Engineer: The target is a ubiquitin-like domain-containing protein from Bacteroidota, possibly just one domain of it, and the binder is a nanobody.

Target: MADYNETSVINVIIRLMPGGDELDVELPLYSTGKEIIEELLNSDLVPRNDPQGNPYTYKLVSKDSGMEIVPEKSLHSLGVKAGNTLLMMPELVAGA

Starting nanobody: QVQLVESGGGLVQAGGSLRLSCAASGIDVSDFNNGWYRQAPGKERELVAGIAAGGLIKYYADSVKGRFTISRDNAKNTVYLQMNSLKPEDTAVYYCAANEGGGTGLTYWGQGTQVTVSS

Folding the sequences together gives this model.
Amino acid sequence: MADYNETSVINVIIRLMPGGDELDVELPLYSTGKEIIEELLNSDLVPRNDPQGNPYTYKLVSKDSGMEIVPEKSLHSLGVKAGNTLLMMPELVAGA
Amino acid sequence: QVQLVESGGGLVQAGGSLRLSCAASGIDVSDFNNGWYRQAPGKERELVAGIAAGGLIKYYADSVKGRFTISRDNAKNTVYLQMNSLKPEDTAVYYCAANEGGGTGLTYWGQGTQVTVSS
């Protein structure tokens, strides 16, 4: 079960792919992959749309564990620790 | 009219602490991405710390991580920057910013507050 205590935070590195730029980010430990991606998009730290105007879909992948930070699960439930690097990766809009 | 007013700057010795405040009016800070930027003489303005509109995510430049903490008090409509373990290289004018996000691009800026860290 995810930890619902919002006082618990961790610092992680978010690496923006494919360019490789890194941000040192403080996140609530119970944050889900969906919440994190939405906040990053709303913060204008990554592009919302490709050059043709189609929205990017992003996913987060832990570099340290190789696991996806799935949209519905928390950092806590996936064992993410302070100092871990999460890759912010665009996915193809068309999916296929 | 939107107004961001920074306060809390000043002269401090290396190793010391300061807390900057950014009081906002004309906007609700919780609807904006809020950030602190700084500009040293002869340099470009750079991001120091930010807090996303949702309040979930805070982010920091590498040069200040572990030393500076951004926070926001929505009830007081105020954004803070706690600066600990200050170094001479932190000397700059510090600006508060509020950015609408969502791709709109509109950013409001304060007038800045001087922070000077002496050896």

Numbering runs sequentially along each chain, without an antibody scheme. Where is the site?

Analyst: It spans an exposed strand, a helix and the following loop. The nanobody's CDR2 and adjacent framework lie along target Asp24 to Pro28 and against helix residue Glu39, while CDR3 reaches target Asp44. All structures and binding effects here are model predictions, not experimental findings.

Engineer: Take p.Gly55Arg with p.Tyr59Phe. In CDR2, Gly55 grazes target Glu39 and Tyr59 rests on target Leu45. With only those differences, would binding remain the same?

Analyst: No, it is predicted to decrease. No reliable pose emerges, so the cost could lie in the added bulk at 55, the missing hydroxyl at 59, or both.

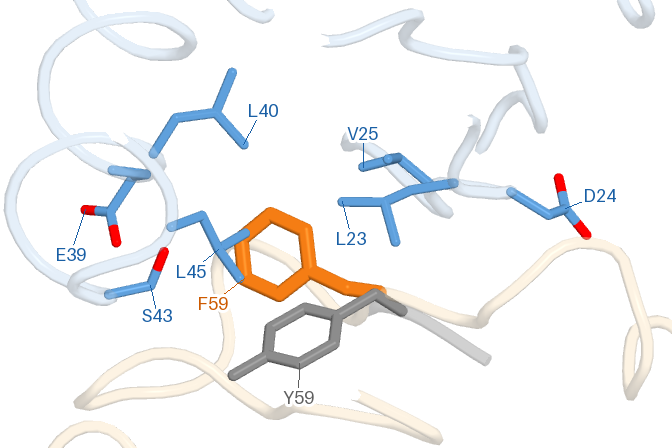
The p.Tyr59Phe substitution near target Val25, Ser43 and Leu45, with the old side chain gray, the new one orange and target residues blue. Dashes in these pictures mark polar contacts in a single prediction; some don't hold up in repeat predictions, and the text doesn't count them.

Engineer: Next come p.Ile57Val and p.Asn99Tyr. CDR2's Ile57 nestles against target Val25, Leu27, Ile36, Glu39 and Leu40; CDR3's Asn99 brushes target Asp44. How would you characterise the impact on the bound state?

Analyst: It is essentially unaltered in the predictions. Val57 keeps target Leu27 and Glu39, adding a backbone hydrogen bond to the latter. Tyr99 leans on target Ser43 and hydrogen-bonds to its backbone, perhaps offsetting valine's reduced packing.

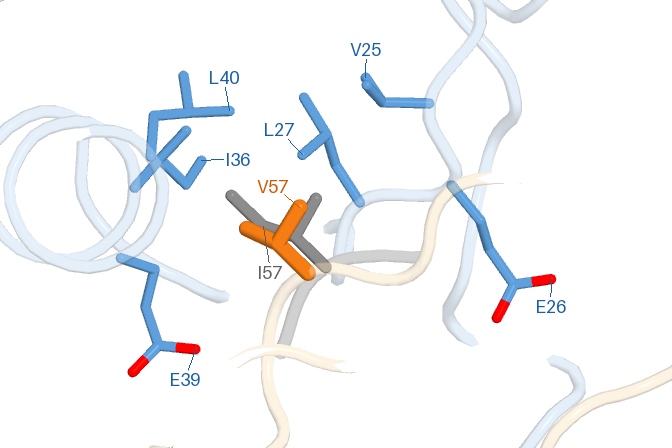
The p.Ile57Val substitution with target Val25, Leu27, Ile36, Glu39 and Leu40.

Engineer: Ala52 in CDR2 only skims target Glu39. Is binding worse or better with p.Ala52His?

Analyst: Worse, by prediction, and the binder's placement becomes uncertain. An imidazole ring may be too large for the space beside the target helix.

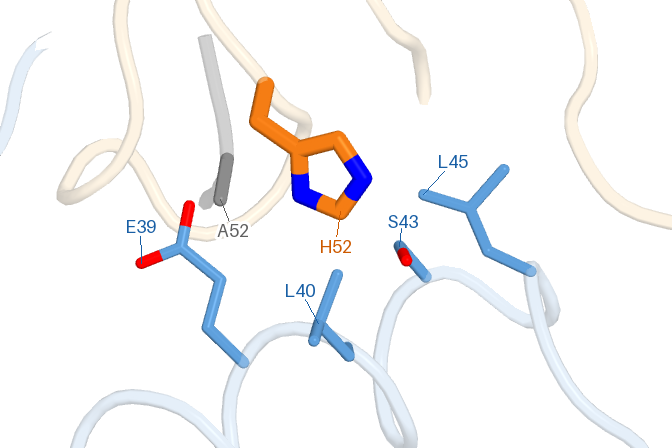
The p.Ala52His substitution near target Glu39, Leu40, Ser43 and Leu45.

Engineer: CDR2's Leu56 lies against target Pro28, Glu35 and Glu39, and CDR3's Gly102 lightly meets target Asn42, Asp44 and Arg48. Does p.Leu56Phe with p.Gly102Ala reduce affinity?

Analyst: No, predicted affinity seems steady, though the pose is doubtful. Phenylalanine, like leucine, offers those glutamates no charged partner, which may explain the lack of gain.

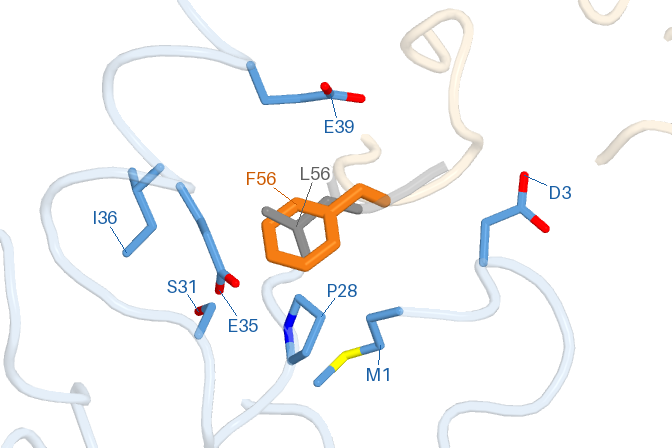
The p.Leu56Phe substitution with target Pro28, Glu35 and Glu39.

Engineer: Gly101 in CDR3 sits at the fringe of target Asn42 and Asp44. Is the p.Gly101Ala variant a stronger binder than the best design so far?

Analyst: No, it is modelled as equivalent. Ala101 merely brushes target Asn42, so the methyl group probably has little to do.

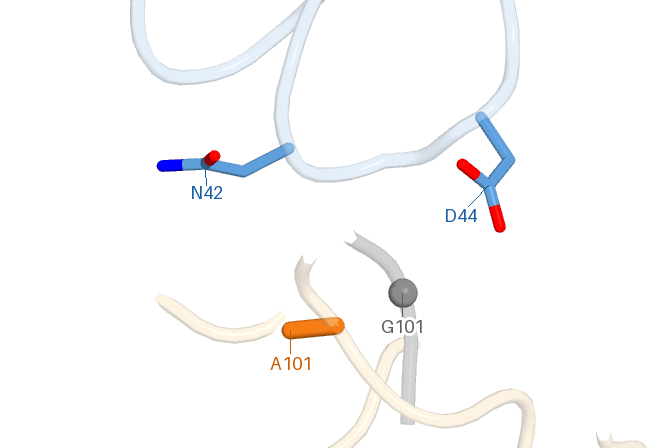
The p.Gly101Ala substitution beside target Asn42 and Asp44.

Engineer: Ala52 and Asn99 have only glancing contact with target Glu39 and Asp44, respectively. If we swap in p.Ala52Lys and p.Asn99His, does the binder hold on any differently?

Analyst: Yes, it is predicted to lose hold, with no dependable pose. Lysine might suit a nearby glutamate, but like histidine it may crowd position 52. His99 could also contribute.

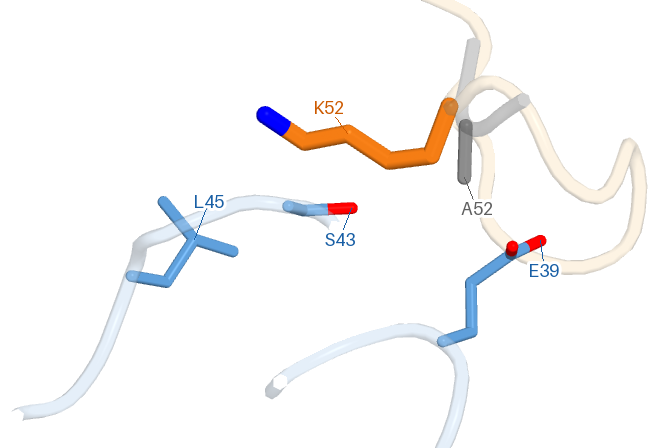
The p.Ala52Lys substitution near target Glu39, Ser43 and Leu45.

Engineer: Return to Leu56, against target Pro28, Glu35 and Glu39. If p.Leu56Val were the only difference, would binding remain the same?

Analyst: Yes, roughly, in the predictions, although the geometry is unresolved. Leucine's exact shape appears to matter little here.

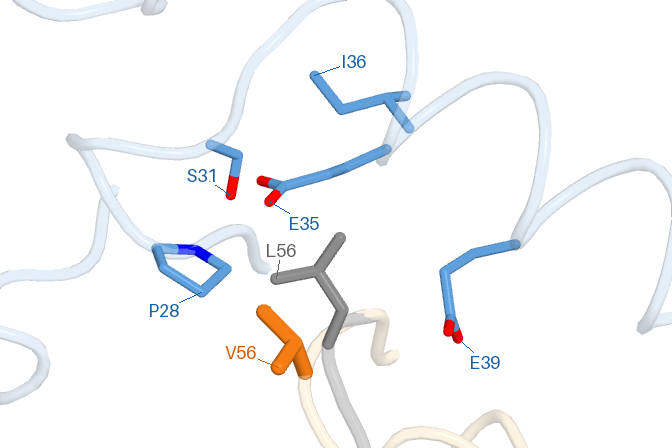
The p.Leu56Val variant laid onto the earlier design's pose, near target Pro28, Glu35 and Glu39.

Engineer: Gly55 skims target Glu39, and Gly102 borders target Asn42, Asp44 and Arg48. What do p.Gly55Ser and p.Gly102Thr do to the bound state?

Analyst: They are predicted to destabilise it, leaving no trustworthy pose. Glycine allows backbone shapes that other residues resist, so either loop might be strained, but the effects cannot be separated.

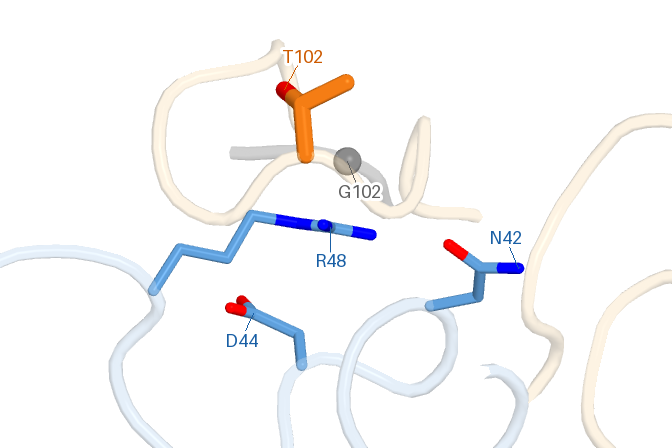
The p.Gly102Thr substitution with target Asn42, Asp44 and Arg48.

Engineer: Now p.Gly55Tyr with p.Lys58Arg. Gly55 hardly meets target Glu39, whereas CDR2's Lys58 engages target Glu26 through packing, a salt bridge and a backbone-to-backbone hydrogen bond. Worse or better?

Analyst: Neither; predicted binding is about unchanged, but the pose shifts. Tyr55 settles on target Pro28, Glu35 and Glu39, and Tyr59 reaches target Leu23. Arg58 only grazes target Asp24, Leu56 leaves target Pro28, and framework Tyr60 loses its backbone bond to target Asp24. New packing seems to balance lost strand pairing, and position 55 evidently need not be glycine.

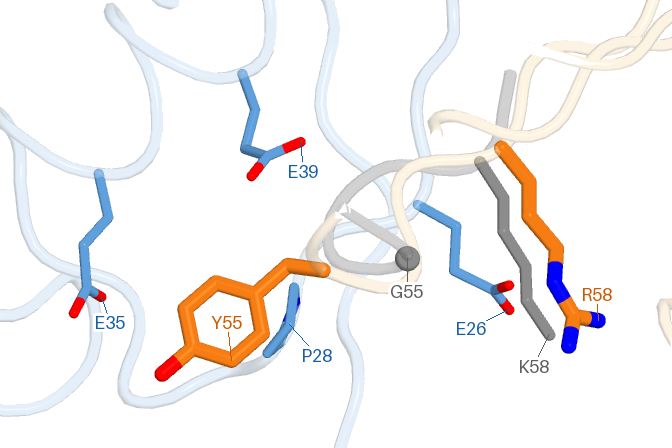
The p.Lys58Arg and p.Gly55Tyr substitutions with target Glu26, Pro28, Glu35 and Glu39.

Engineer: Ile57 covers the patch around target Val25, Leu27 and Leu40, while Gly102 skirts target Asn42, Asp44 and Arg48. Does p.Ile57His with p.Gly102Asp reduce affinity?

Analyst: Yes, computed affinity seems to decrease, and the pose is unclear. A polar ring may suit that hydrophobic patch poorly, and Asp102 could be repelled by target Asp44.

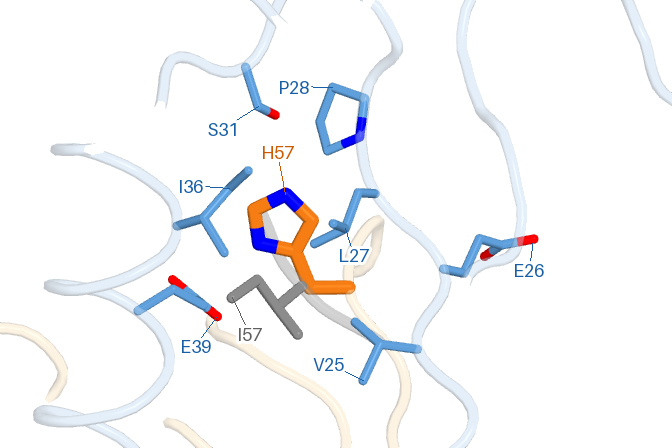
The p.Ile57His substitution with target Val25, Leu27, Ile36 and Glu39.

Engineer: Consider p.Ala52His with p.Leu56Pro. Ala52 grazes target Glu39, which Leu56 contacts along with target Pro28 and Glu35. Is this variant stronger than the best design so far?

Analyst: No, it is predicted to be weaker, without a settled pose. His52 is unfavourable by itself, so proline's role is unknown.

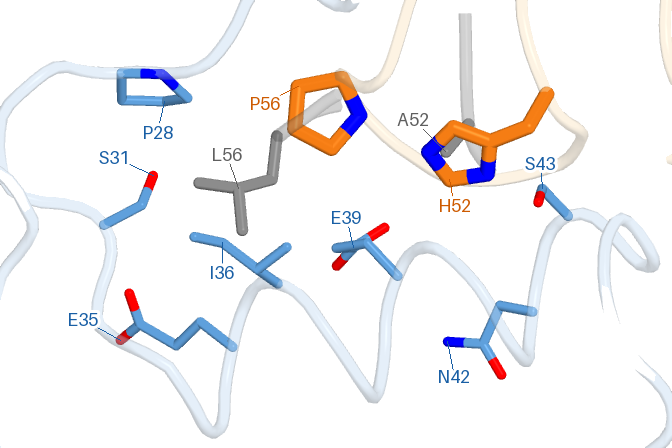
The p.Leu56Pro and p.Ala52His substitutions near target Pro28, Glu35, Glu39 and Ser43.

Engineer: If we swap in p.Leu56Arg, where leucine meets target Pro28, Glu35 and Glu39, does the binder hold on differently?

Analyst: Yes, it is predicted to hold on far better, and this becomes the best design so far. Arg56 retains packing on target Pro28 and forms a salt bridge with target Glu35, while Tyr59 gains target Leu23. Arginine probably succeeds by combining a hydrocarbon stem with the positive charge that leucine, valine and phenylalanine lack.

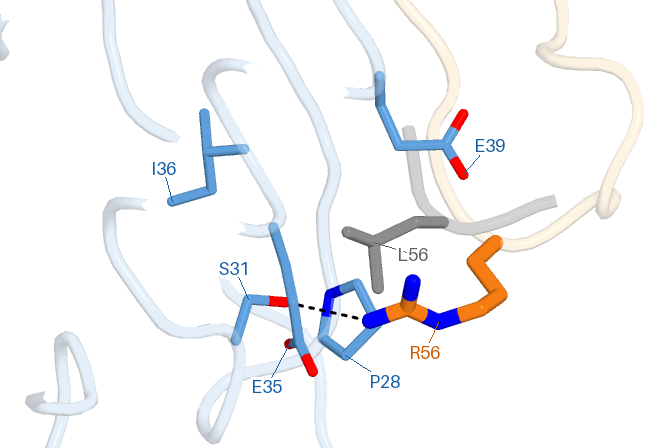
The p.Leu56Arg substitution with target Pro28, Glu35 and Glu39.

Engineer: In this design, neither CDR1's Asp28 nor CDR2's Gly54 touches the target consistently. With p.Asp28Thr and p.Gly54Ser added, would binding remain the same?

Analyst: No, it is predicted to increase, and both are carried forward. Ser54 hydrogen-bonds to target Glu39, while Thr28 makes no lasting contact. The hydrogen bond is a plausible cause, but removing a negative charge opposite an acidic target may also help.

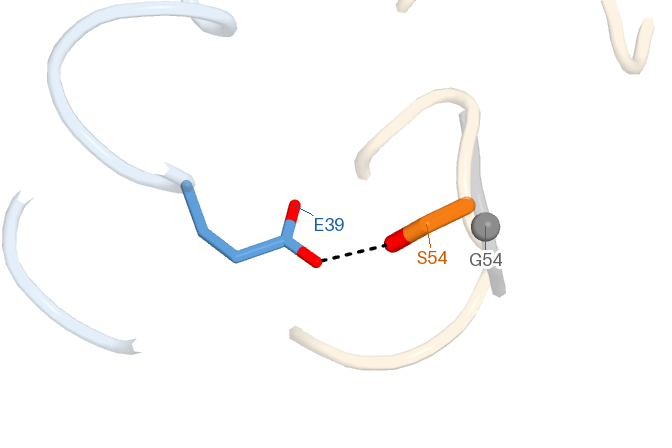
The p.Gly54Ser substitution beside target Glu39.

Engineer: Ala52 now brushes target Glu39 and Ser43, and Asn99 brushes target Ser43 and Asp44. How do p.Ala52Pro and p.Asn99Arg affect the bound state?

Analyst: It is stabilised in the predictions, so both join the best design so far. Arg99 lies against target Asp44 and forms a salt bridge, while compact Pro52 keeps alanine's light contacts. Ile57 regains packing on target Val25, and CDR1's Asn33 loses its packing on target Ser43. Charge pairing, a stiffer CDR2 or both could account for the gain.

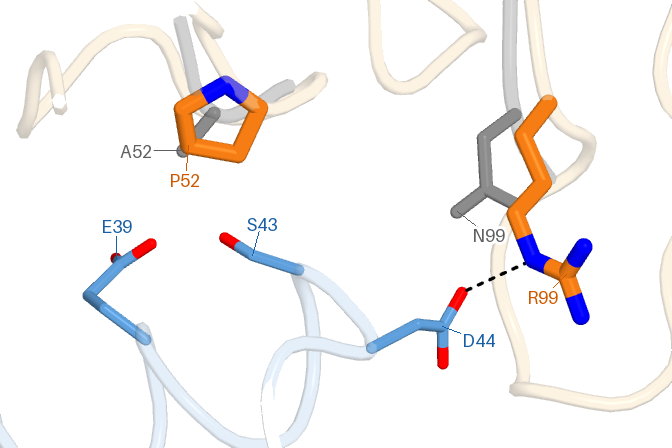
The p.Asn99Arg and p.Ala52Pro substitutions with target Glu39, Ser43 and Asp44.

Engineer: Arg56 now packs and forms its salt bridge with target Glu39, and Lys58 lies against target Glu26, backbone bonded to backbone. Is binding worse or better with p.Arg56Tyr and p.Lys58Asn?

Analyst: Far worse, by prediction, with no credible pose. Both substitutions remove positive charge beside target glutamates. Losing Arg56 is a likely cause, given its effect alone, though Asn58 may add to the damage.

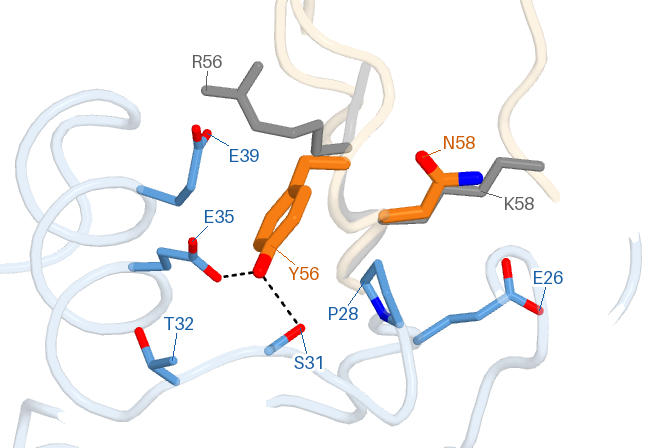
The p.Arg56Tyr and p.Lys58Asn substitutions near target Glu26, Pro28, Glu35 and Glu39.

Engineer: Arg99 has its packing and salt bridge with target Asp44. Does p.Arg99Tyr reduce affinity?

Analyst: No, predicted affinity seems steady. Tyr99 rests on target Ser43 and hydrogen-bonds to its backbone, and Gly102's backbone bonds to target Asp44. These contacts apparently compensate for the salt bridge. Arg99 stays in the best design so far.

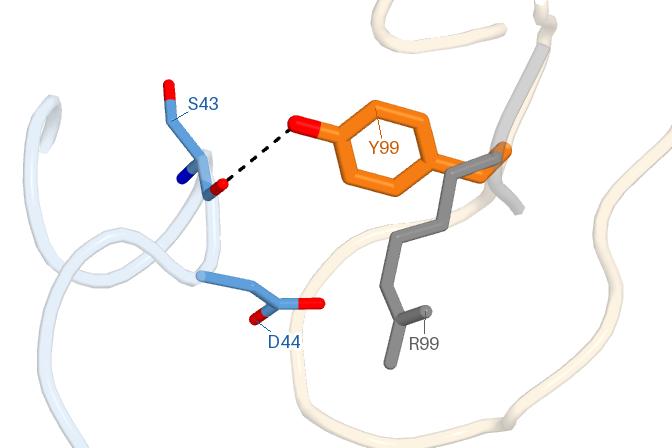
The p.Arg99Tyr substitution with target Ser43 and Asp44.

Engineer: Ser54 hydrogen-bonds to target Glu39, and Ile57 contacts target Val25, Leu27 and Glu39. Is the variant with p.Ser54Ile and p.Ile57His a stronger binder?

Analyst: No, it is predicted to be much weaker, and cannot be placed reliably. Isoleucine lacks serine's hydroxyl, and histidine again brings polarity to a hydrophobic patch. Either could be responsible.

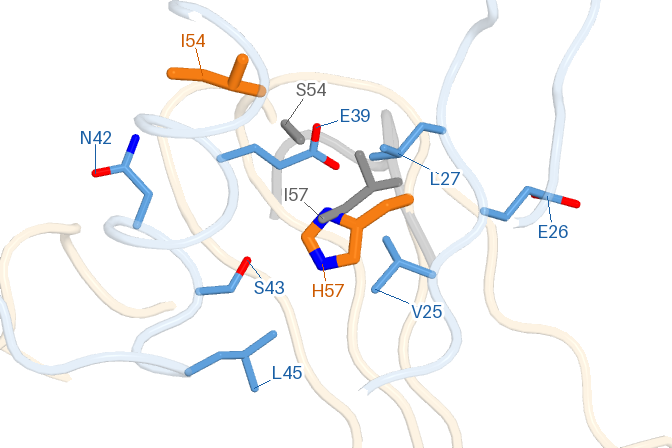
The p.Ile57His and p.Ser54Ile substitutions with target Val25, Leu27 and Glu39.

Engineer: CDR3's Gly101 and Thr104 have no persistent target contacts. If we swap in p.Gly101Ala and p.Thr104Gly, does the binder hold on differently?

Analyst: Not really; the prediction is much as before, and neither is kept. The new residues also stay clear of the target, probably explaining the indifference.

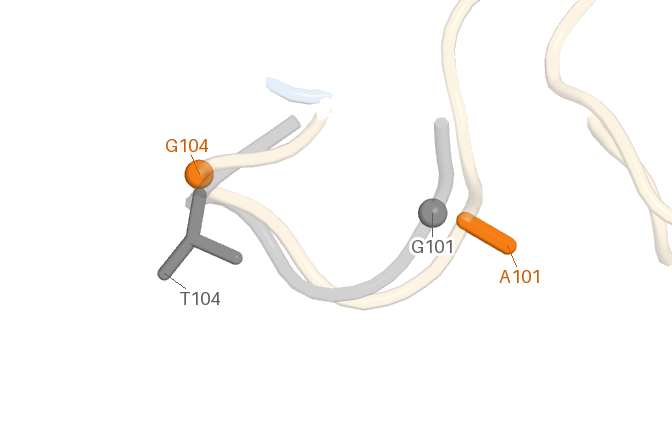
The p.Gly101Ala and p.Thr104Gly substitutions, with no target residue close enough to draw.

Engineer: Ile57 sits on target Val25, Leu27 and Glu39, and Lys58 pairs with target Glu26. With p.Ile57Arg and p.Lys58Trp, would binding remain the same?

Analyst: No, it is predicted to fall sharply, and no convincing pose remains. Arginine may force a charge into the hydrophobic patch, while tryptophan replaces a charge suited to target Glu26 with a bulky ring. Their shares are unknown.

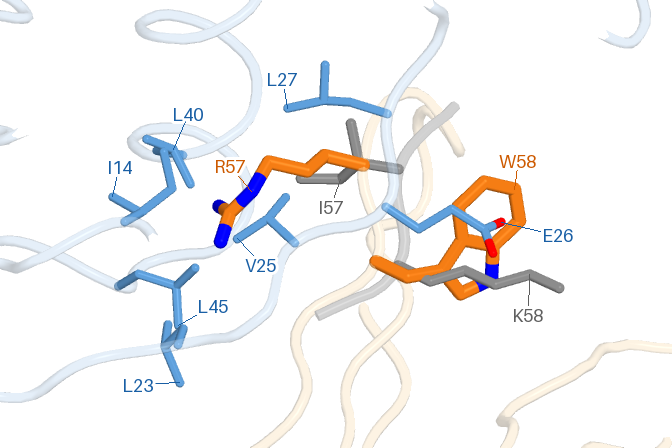
The p.Ile57Arg and p.Lys58Trp variant laid onto the earlier design's pose, near target Val25, Glu26, Leu27 and Leu40.

Engineer: Which design is best overall?

Analyst: The one carrying p.Asp28Thr, p.Ala52Pro, p.Gly54Ser, p.Leu56Arg and p.Asn99Arg. It is predicted to bind far better than the start, with a confidently modelled interface.

Final nanobody: QVQLVESGGGLVQAGGSLRLSCAASGITVSDFNNGWYRQAPGKERELVAGIPASGRIKYYADSVKGRFTISRDNAKNTVYLQMNSLKPEDTAVYYCAAREGGGTGLTYWGQGTQVTVSS

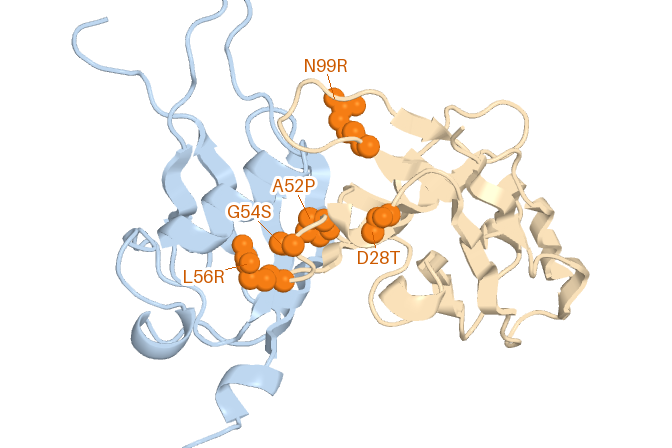
The whole final complex, with the target pale blue, the binder pale orange and side chains that differ from the start as orange spheres.

Engineer: So what does this target want from a binder?

Analyst: The predictions favour strand pairing and a hydrophobic centre, flanked by partners for the target's acidic residues. Binder Lys58 and Tyr60 pair backbones with target Glu26 and Asp24, with Lys65 also against that aspartate. Binder Ile57 covers target Val25 and Leu27, and Tyr59 lies on target Val25, Ser43 and Leu45. Binder Asn33 hydrogen-bonds to the backbone of target Asn42.

The clearest preference is arginine at binder position 56, near target Glu35 and Glu39. Less certain, because they come from paired substitutions, are a small hydrogen-bond donor at 54 for target Glu39, a compact residue at 52 and an aliphatic one at 57. At 99, arginine reaching target Asp44 and tyrosine reaching target Ser43 fare similarly.

The predictions discourage bulk at 52, histidine or arginine at 57, and giving up the positive charges at 56 and 58, though mostly on evidence from combined changes. Binder Asp62 remains near the like-charged target Glu22, a possible repulsion that no variant tests.